# Side-chain edits at a nanobody interface with tyrosine decarboxylase

The starting design is a 122-residue nanobody (VHH) modelled against two helices and a short loop of a flowering-plant tyrosine decarboxylase. All structures and outcomes here come from computational prediction, and none has been measured.

Target sequence, possibly a single domain: MWLVLRCYGIQGLRDHIRSHVRMAEAFEKMVKADERFKVVTDRKFALVCFRLRSQDKFGGADKQAANRLNRRLLEEVNAATSGPYMSSATVGGMFILRCAIGSTLTEEHHVSDAWKVVQDQATIILRNN

Starting design: QVQLVESGGGSAQPGGSLRLSCAVSGSDFYILRAGWFRQAPGKQRELVARIGSSGIRTNYADSVKGRFTISRDNGWNTVYLQSNSLKPEDSAVYYCNVKLLDLSDFEDYEYWGQGTQVTVSS

Modelled complex:
């Protein structure tokens, strides 16, 4: 353990973590820029939690329909050949998507490609419902 | 290095149409939002239309609602303004404006095109 850290260097590990945090900031900016989505909690380190917004026009009461859309989005994105593999959580009865940079996304240039797959699947799902 | 290239301007008759294009090229980027502004002689630059990153959410100046349509090409980073039912008061220099995320440093930047002239004769 000690000798491995000496070989890689503490600065090398710090630079790796900083890169993932910058990638997560970029991903969060992309999510925020698409009005169909909502960032659910403040970004913490390299984790972005988000979802498709519910349909609010008629009182916004159908939490189950919103959860079904977000579950389907997760399934379609995770099944896509080039898409990110994301996880989920339920917070206050809301189904949310979790993208962890470093375990889900490992390359800086892949952040926008991964987000584009999410956007494309959302467009398909919303058109077909 | 990012560049905006506007095209599609020119002269039109009243009631005619022009399609303006704004091609974004350069380093790796992600467009966060885009828009068209215009400036007539003696007037301040004004917003004409804006489009979000999804390509679905749009906003228009009251003076062009129903006549102008902003859109974008999802795969090609090009923003369009379809300008129909043109009037002499639409004559102006039209500017493309883009806010983007540069994927090399993950910072936001805002760019303006050089402008393209639209002239609607009476």
């Amino acid at each position: 353990m000690w000798l491995v850290l000496r070989c890689y260097g503490i600065q090398g590990l710090r630079d790796h973590i900083r890169s993932h945090v910058r990638m997560a900031e970029a991903f969060e900016k992309m999510v925020k820029a698409d009005e169909r989505f909502k960032v659910v909690t403040d970004r913490k380190f390299a984790l972005v939690c988000f979802r498709l917004r519910s349909q609010d026009k008629f009182g916004g009461a159908d939490k189950q329909a919103a959860n079904r859309l977000n579950r389907r989005l997760l399934e379609e994105v995770n099944a896509a050949t080039s898409g990110p593999y994301m996880s989920s959580a339920t917070v206050g009865g809301m189904f949310i998507l979790r993208c962890a940079i470093g375990s889900t996304l490992t390359e800086e240039h892949h952040v926008s490609d991964a987000w584009k797959v999410v956007q494309d699947q959302a467009t398909i799902i919303l058109r077909n419902n | 290095q990012v560049q905006l290239v506007e095209s599609g301007g020119g002269s039109a008759q009243p009631g005619g149409s022009l399609r303006l294009s704004c091609a974004v090229s350069g380093s790796d980027f992600y467009i966060l939002r885009a828009g068209w502004f215009r400036q007539a002689p003696g007037k301040q630059r004004e917003l004409v239309a804006r489009i979000g990153s999804s390509g679905i959410r749009t906003n228009y100046a009251d003076s062009v609602k129903g006549r102008f349509t902003i859109s974008r090409d999802n795969g090609w980073n090009t923003v369009y303004l379809q300008s129909n039912s043109l009037k002499p008061e639409d004559s102006a220099v039209y500017y493309c404006n883009v806010k983007l995320l540069d994927l090399s440093d993950f910072e936001d930047y805002e760019y303006w095109g050089q402008g393209t002239q639209v002239t609607v004769s009476s």

Residues are numbered sequentially along each chain, not by an antibody scheme. In CDR1, Y30 lies against target M30, S112 and W115, and L32 meets target A33. In CDR2, S53 hydrogen-bonds to the backbone of target A33 and D34, and R57 rests on target E35. In CDR3, L101 and F106 cover the helix around target A26, and D108 forms a salt bridge with target K29.

Each mutant is made from and compared with the current lead, initially this design. All edits are to the binder.

## CDR3 and the CDR2 contacts near target A33

The first mutant carries S104R, at a CDR3 serine with no steady target contact. It scores about level with the current lead and is not kept. The arginine also finds no lasting partner, which probably explains why the added length and charge matter little.

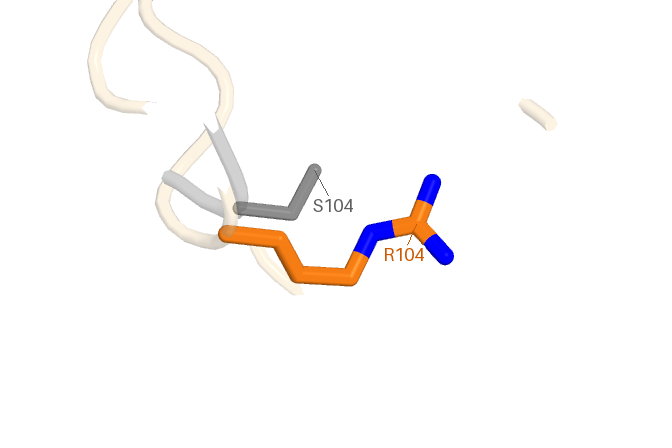
The S104R edit, with no target residue near enough to draw; close-ups show the old side chain in gray, the new one in orange and target residues in blue. Throughout, dashed lines are the polar contacts of just the one model drawn; the text goes by what most predictions agree on, which may be fewer bonds.

S53F replaces the serine that touches target A33 and hydrogen-bonds to the backbone there and at D34. The edit is predicted to weaken binding greatly and is dropped. The nanobody can no longer be placed reliably. A phenyl ring cannot make the hydroxyl's bonds and is probably too large to sit so near the target backbone.

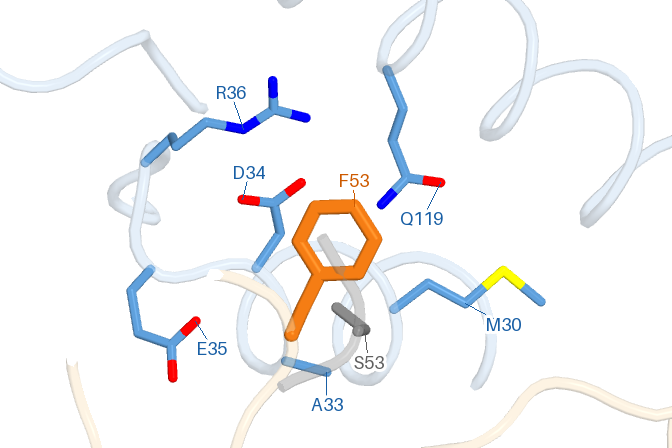
S53F beside target M30, A33, D34 and Q119.

R57N, L101Q and D108K together change the residues that respectively meet target E35, cover target A26 and M30, and pair with target K29. This mutant scores far below the current lead and is discarded. No dependable binding mode emerges. A polar amide at a hydrophobic contact and a lysine facing another lysine are both plausible costs, but the edits cannot be separated.

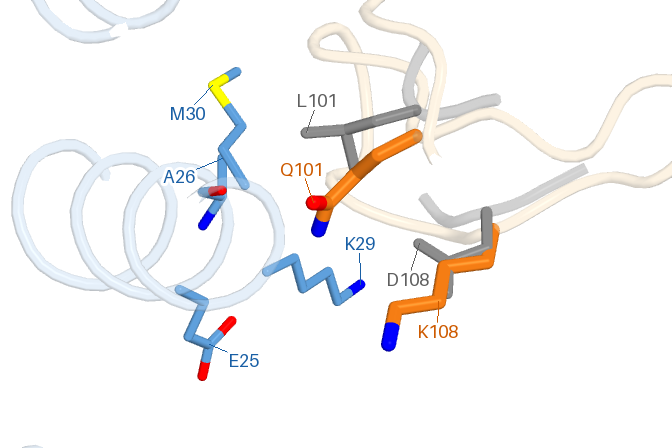
L101Q and D108K overlaid on the earlier pose, with target E25, A26, K29 and M30.

The next mutant combines L32V, S53P, L103I and D108V. Binder L32 and S53 both meet target A33, L103 grazes target M30 and S112, and D108 pairs with target K29. Predicted binding weakens sharply, so the current lead stands. The new arrangement is too uncertain to read contacts from. Proline removes a hydroxyl and constrains the loop, and V108 cannot form a salt bridge, either of which could contribute.

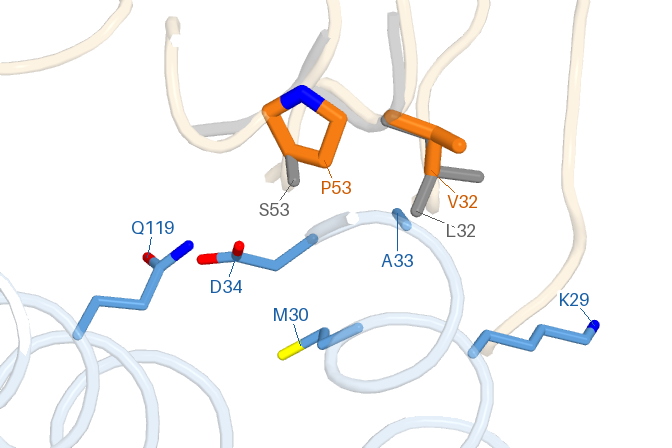
S53P and L32V superimposed on the earlier pose, near target M30, A33 and D34.

I56R, R57D and F106V edit CDR2 and CDR3 at once. I56 brushes target R36 and R57 rests on target E35, while F106 contacts target R22, M23, A26 and E108 and bonds through its backbone to target K29. The mutant scores above the current lead and replaces it.

V106 keeps the backbone bond and lies against target R22, E25, A26 and K29. Binder S53 gains a backbone hydrogen bond with target Q119, and S54 now hydrogen-bonds to target E35 and touches R36. However, binder D108 loses its salt bridge, and R56 and D57 sit near like charges, target R127 and E35 respectively. Better seating of the loops may outweigh these costs, although no single edit can be credited.

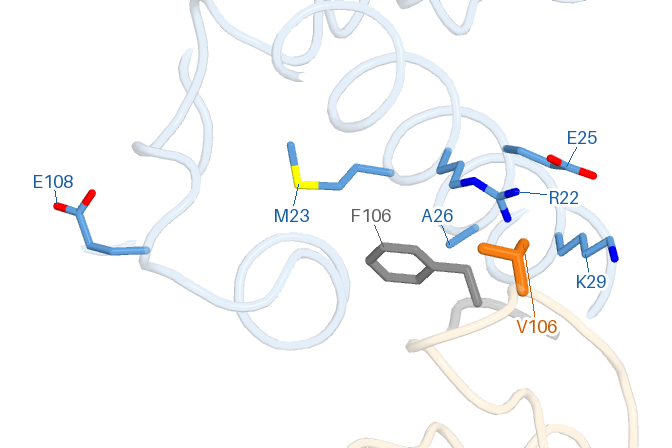
F106V among target R22, M23, E25, A26, K29 and E108.

## CDR2 and its neighbouring loops

D28G, S53V, R56W and D105E come next. D28 has no steady contact, S53 bonds to target A33 and Q119, R56 is near target R127, and D105 just reaches target R22. Predicted binding is essentially unchanged, and the edits are not carried forward. V53 trades the hydrogen bonds for packing against target A33 and D34, while W56 lies on target R36 and L126. Valine apparently fits here, though the tryptophan could be masking a cost.

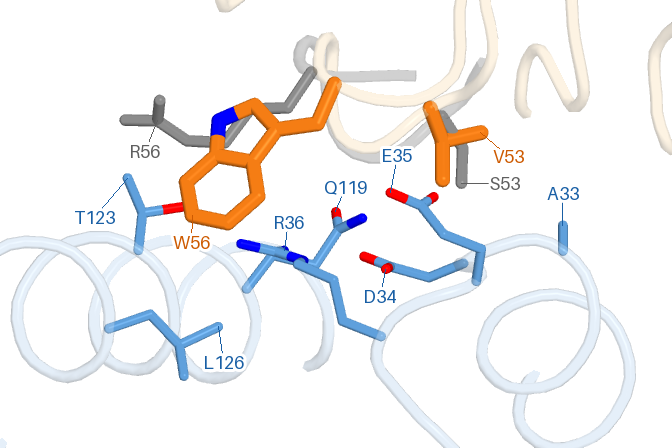
S53V and R56W with target A33, D34, R36, Q119 and L126.

G52R places arginine at a CDR2 glycine that makes no consistent target contact. It scores far below the current lead and is set aside. The prediction settles on no clear complex. Glycine may be needed for its small size or backbone freedom next to binder S53, so a residue without contacts is not necessarily free to change.

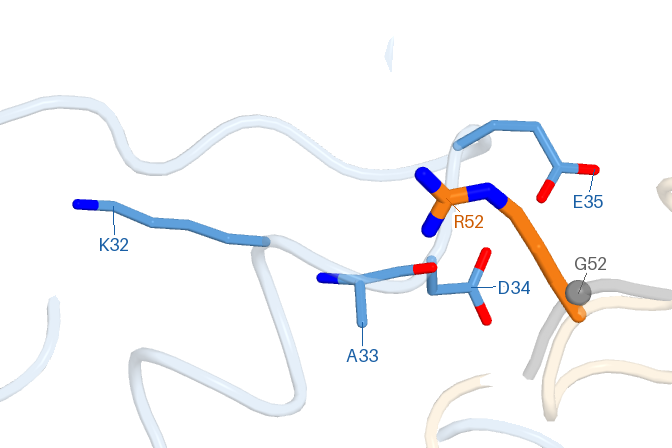
G52R overlaid on the earlier pose, beside target K32, A33, D34 and E35.

Another mutant introduces aromatic rings through L32Y, S53F, D105F and V106Y. The old L32 and S53 meet target A33, D105 grazes target R22, and V106 lies along the target helix from R22 to K29. The set is predicted to weaken binding greatly and is rejected. Its placement is unreliable. S53F, already damaging alone, may be enough to explain this, so little can be inferred about the other rings.

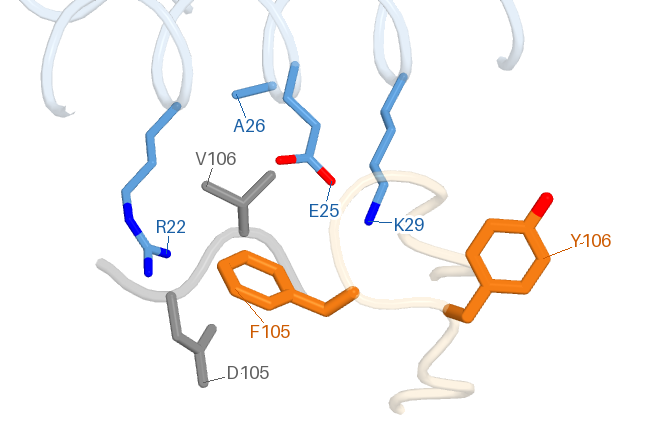
V106Y and D105F placed on the earlier pose, with target R22, E25, A26 and K29.

D28V, S53T, D57F and L101I alter the non-contacting D28, the serine bonded to target A33 and Q119, the aspartate against target E35, and the leucine covering target A26, K29 and M30. This mutant scores below the current lead, which stays. T53 bonds to target Q119 but not A33, F57 still meets target E35, and I101 reaches only target K29. Binder D108 regains its salt bridge. The lost hydrogen bond and reduced helix coverage may outweigh that gain.

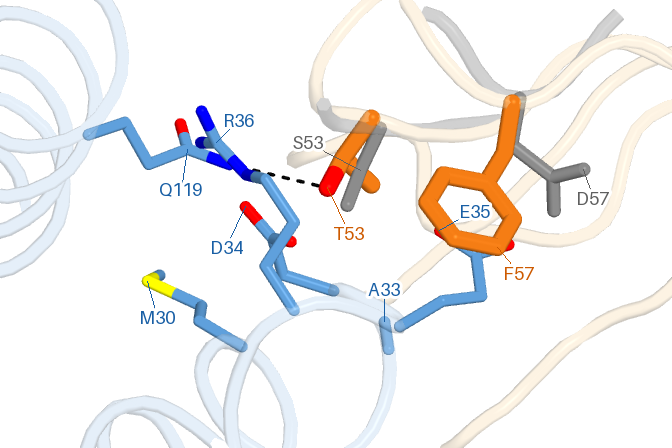
S53T and D57F near target A33, D34, E35 and Q119.

Y30R, S53V and S54R each replace a hydrogen-bonding residue. Y30 lies against target M30 and W115 and bonds to W115 and Q119; S53 bonds to target A33 and Q119; S54 bonds to target E35 and touches R36. Predicted binding falls steeply, and the mutant is dropped. No trustworthy interface is obtained. Since V53 is tolerated in another combination, the arginines are the likelier causes, with R30 bringing charge to a largely hydrophobic patch.

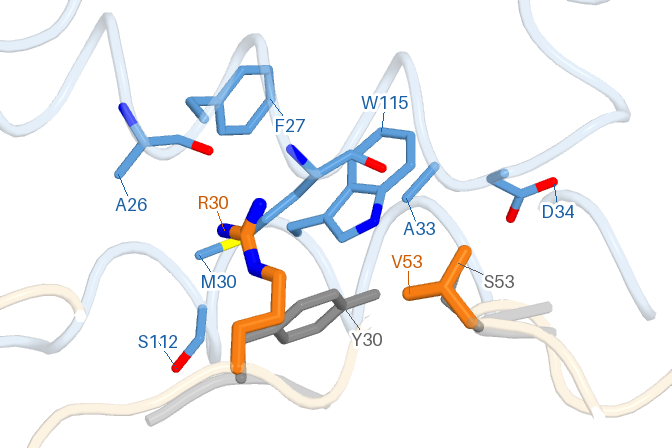
Y30R and S53V overlaid on the earlier pose, with target M30, A33, D34 and W115.

S53I changes only the serine bonded to target A33 and Q119. It scores far below the current lead and is not retained. The isoleucine touches target A33, D34 and Q119 but makes neither hydrogen bond. Taken with the valine and phenylalanine mutants, this suggests a tight site that favors serine and has little room beyond the size of valine.

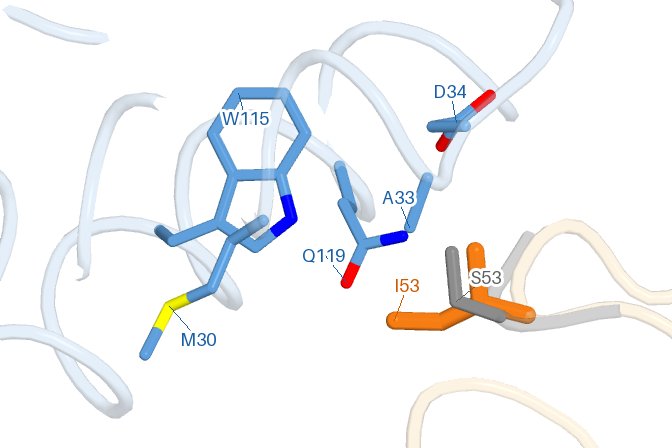
S53I among target M30, A33, D34, W115 and Q119.

## The edge near target R127

R56Y replaces the arginine that sits near the like charge of target R127. The mutant scores on a par with the current lead, which is kept. Y56 rests on target T123 and hydrogen-bonds to R127, but the bonds from binder S53 to target Q119 and from S54 to target E35 disappear. Gains and losses may cancel.

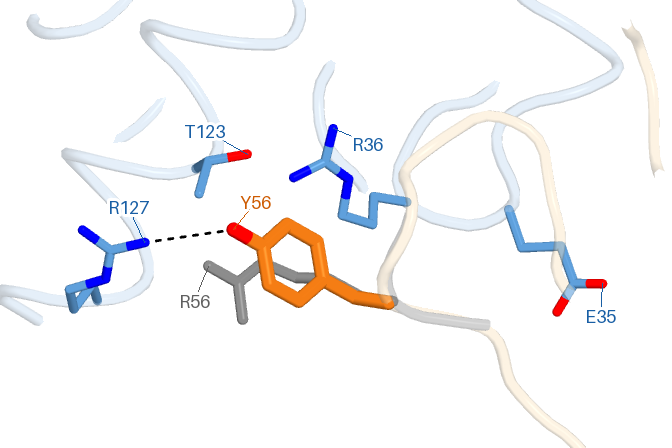
R56Y with target E35, R36, T123 and R127.

R56E reverses the charge of the same arginine beside target R127. Predicted binding hardly moves, and R56 stays. The glutamate forms a salt bridge with target R127 and touches T123, while binder S53 and S54 lose their hydrogen bonds. Engaging this edge may draw CDR2 away from its other partners, leaving no net benefit from the charge pair.

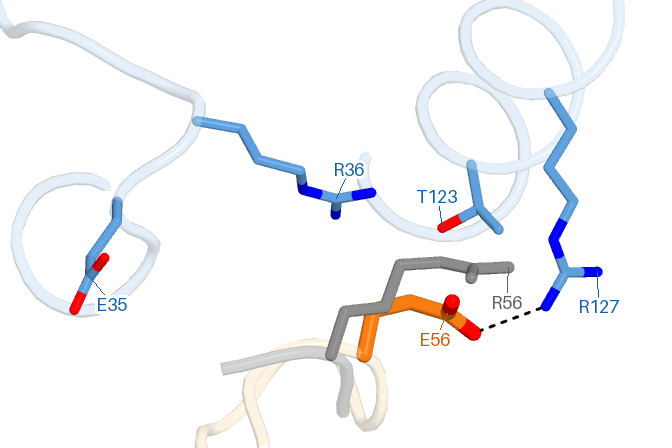
R56E with target E35, R36, T123 and R127.

## The patch at target W115 and the loop at E35

Y30F removes the hydroxyl from the tyrosine that lies on target M30 and W115 and hydrogen-bonds to W115 and Q119. The edit is predicted to strengthen binding, and this mutant becomes the current lead. F30 contacts target M30, W115 and K116 without those bonds, while binder L101 loses touch with target M30. The ring is probably what this patch needs, as a partly buried hydroxyl may not repay the cost of leaving water.

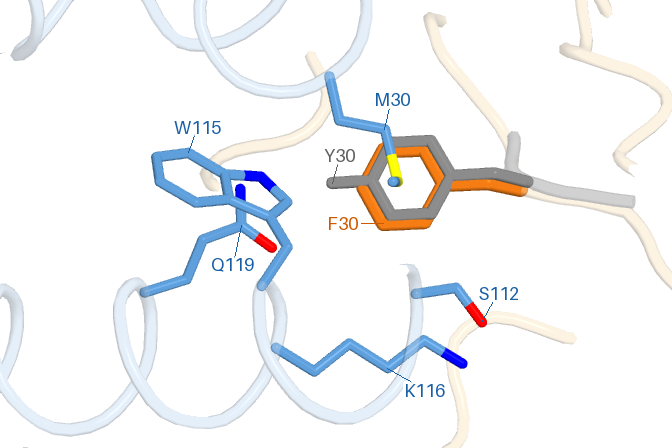
Y30F beside target M30, S112, W115, K116 and Q119.

S54V replaces the serine that hydrogen-bonds to target E35 and leans on R36. The result scores far below the current lead and is discarded. The nanobody has no well-defined position. Because the mutants at binder position 56 lose the same bond without a net penalty, valine's branched, nonpolar bulk beside this charged loop may matter more than the bond itself.

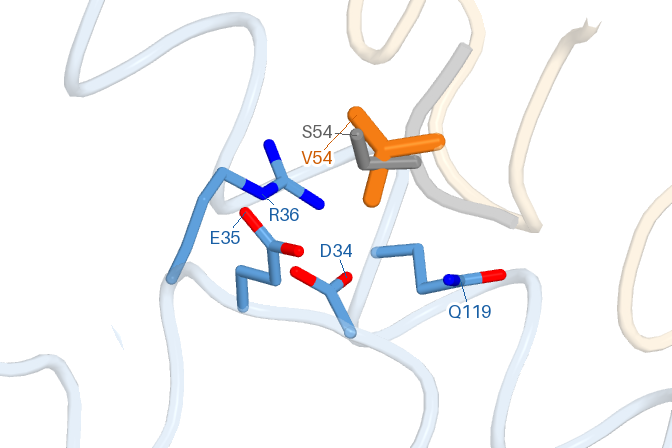
S54V near target D34, E35, R36 and Q119.

## CDR3 and the helices at target R22 and E108

D28S, L100I, D102N and S104R change peripheral residues. D28 now grazes target H109 and S104 brushes target R22 and E108, while L100 and D102 have no persistent contact. Scoring above the current lead, this mutant takes its place. R104 has the same faint contacts as the serine, and S28, I100 and N102 have no steady ones. Elsewhere, binder V106 picks up packing against target K29, and S53 loses packing against target A33. These small shifts do not clearly explain the gain, and S104R alone is neutral in the starting design.

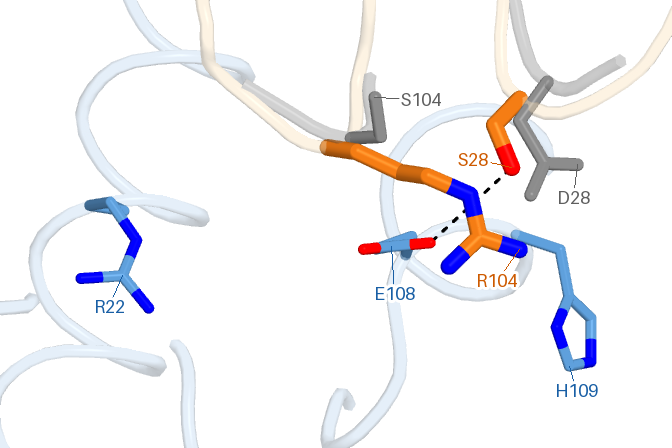
S104R and D28S with target R22, E108 and H109.

L32S, D57N, L103N and V106H change the residues lying against target A33, E35, E108 and the R22 to K29 stretch, respectively. The combination is predicted to weaken binding greatly and is not adopted. No convincing complex forms in the prediction. Making several hydrophobic contact residues polar is a likely cause, though their shares are unknown.

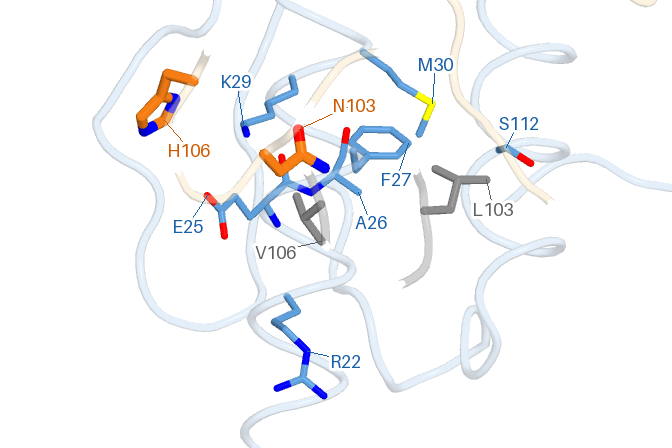
V106H and L103N overlaid on the earlier pose, with target R22, E25, A26, K29, M30 and S112.

## The whole interface

The best design carries D28S, Y30F, I56R, R57D, L100I, D102N, S104R and F106V. It scores far above the starting design, and its interface is predicted with confidence.

Final design: QVQLVESGGGSAQPGGSLRLSCAVSGSSFFILRAGWFRQAPGKQRELVARIGSSGRDTNYADSVKGRFTISRDNGWNTVYLQSNSLKPEDSAVYYCNVKILNLRDVEDYEYWGQGTQVTVSS

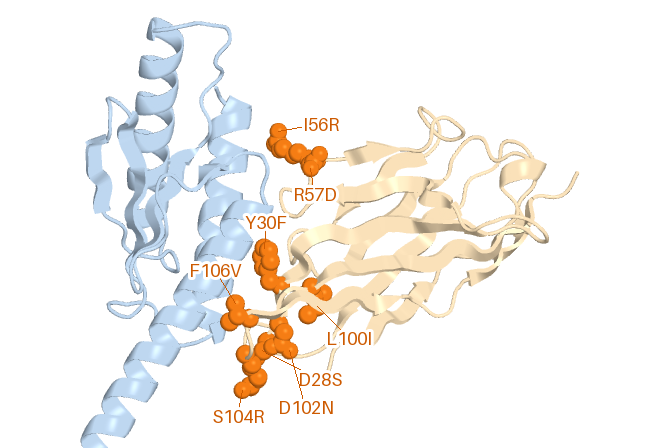
The final complex, with the target in pale blue, the binder in pale orange and side chains that differ from the start as orange spheres.

The predictions favor a nonpolar aromatic ring at binder position 30, against target M30, W115 and K116, with phenylalanine preferred to tyrosine. In CDR2 they favor small residues: G52, S53 bonding to target A33 and Q119, and S54 beside target E35 and R36. Hydrophobic L32, L101, L103 and V106 complete the binder's contact surface, although the evidence for each comes only from combined edits.

Binder position 56 accepts positive, negative and aromatic side chains, and position 104 accepts serine or arginine. A new salt bridge does not by itself ensure stronger predicted binding. The changes to avoid are added bulk at binder positions 52 to 54 and, less certainly, charged or polar replacements for the hydrophobic residues that cover the target's helices.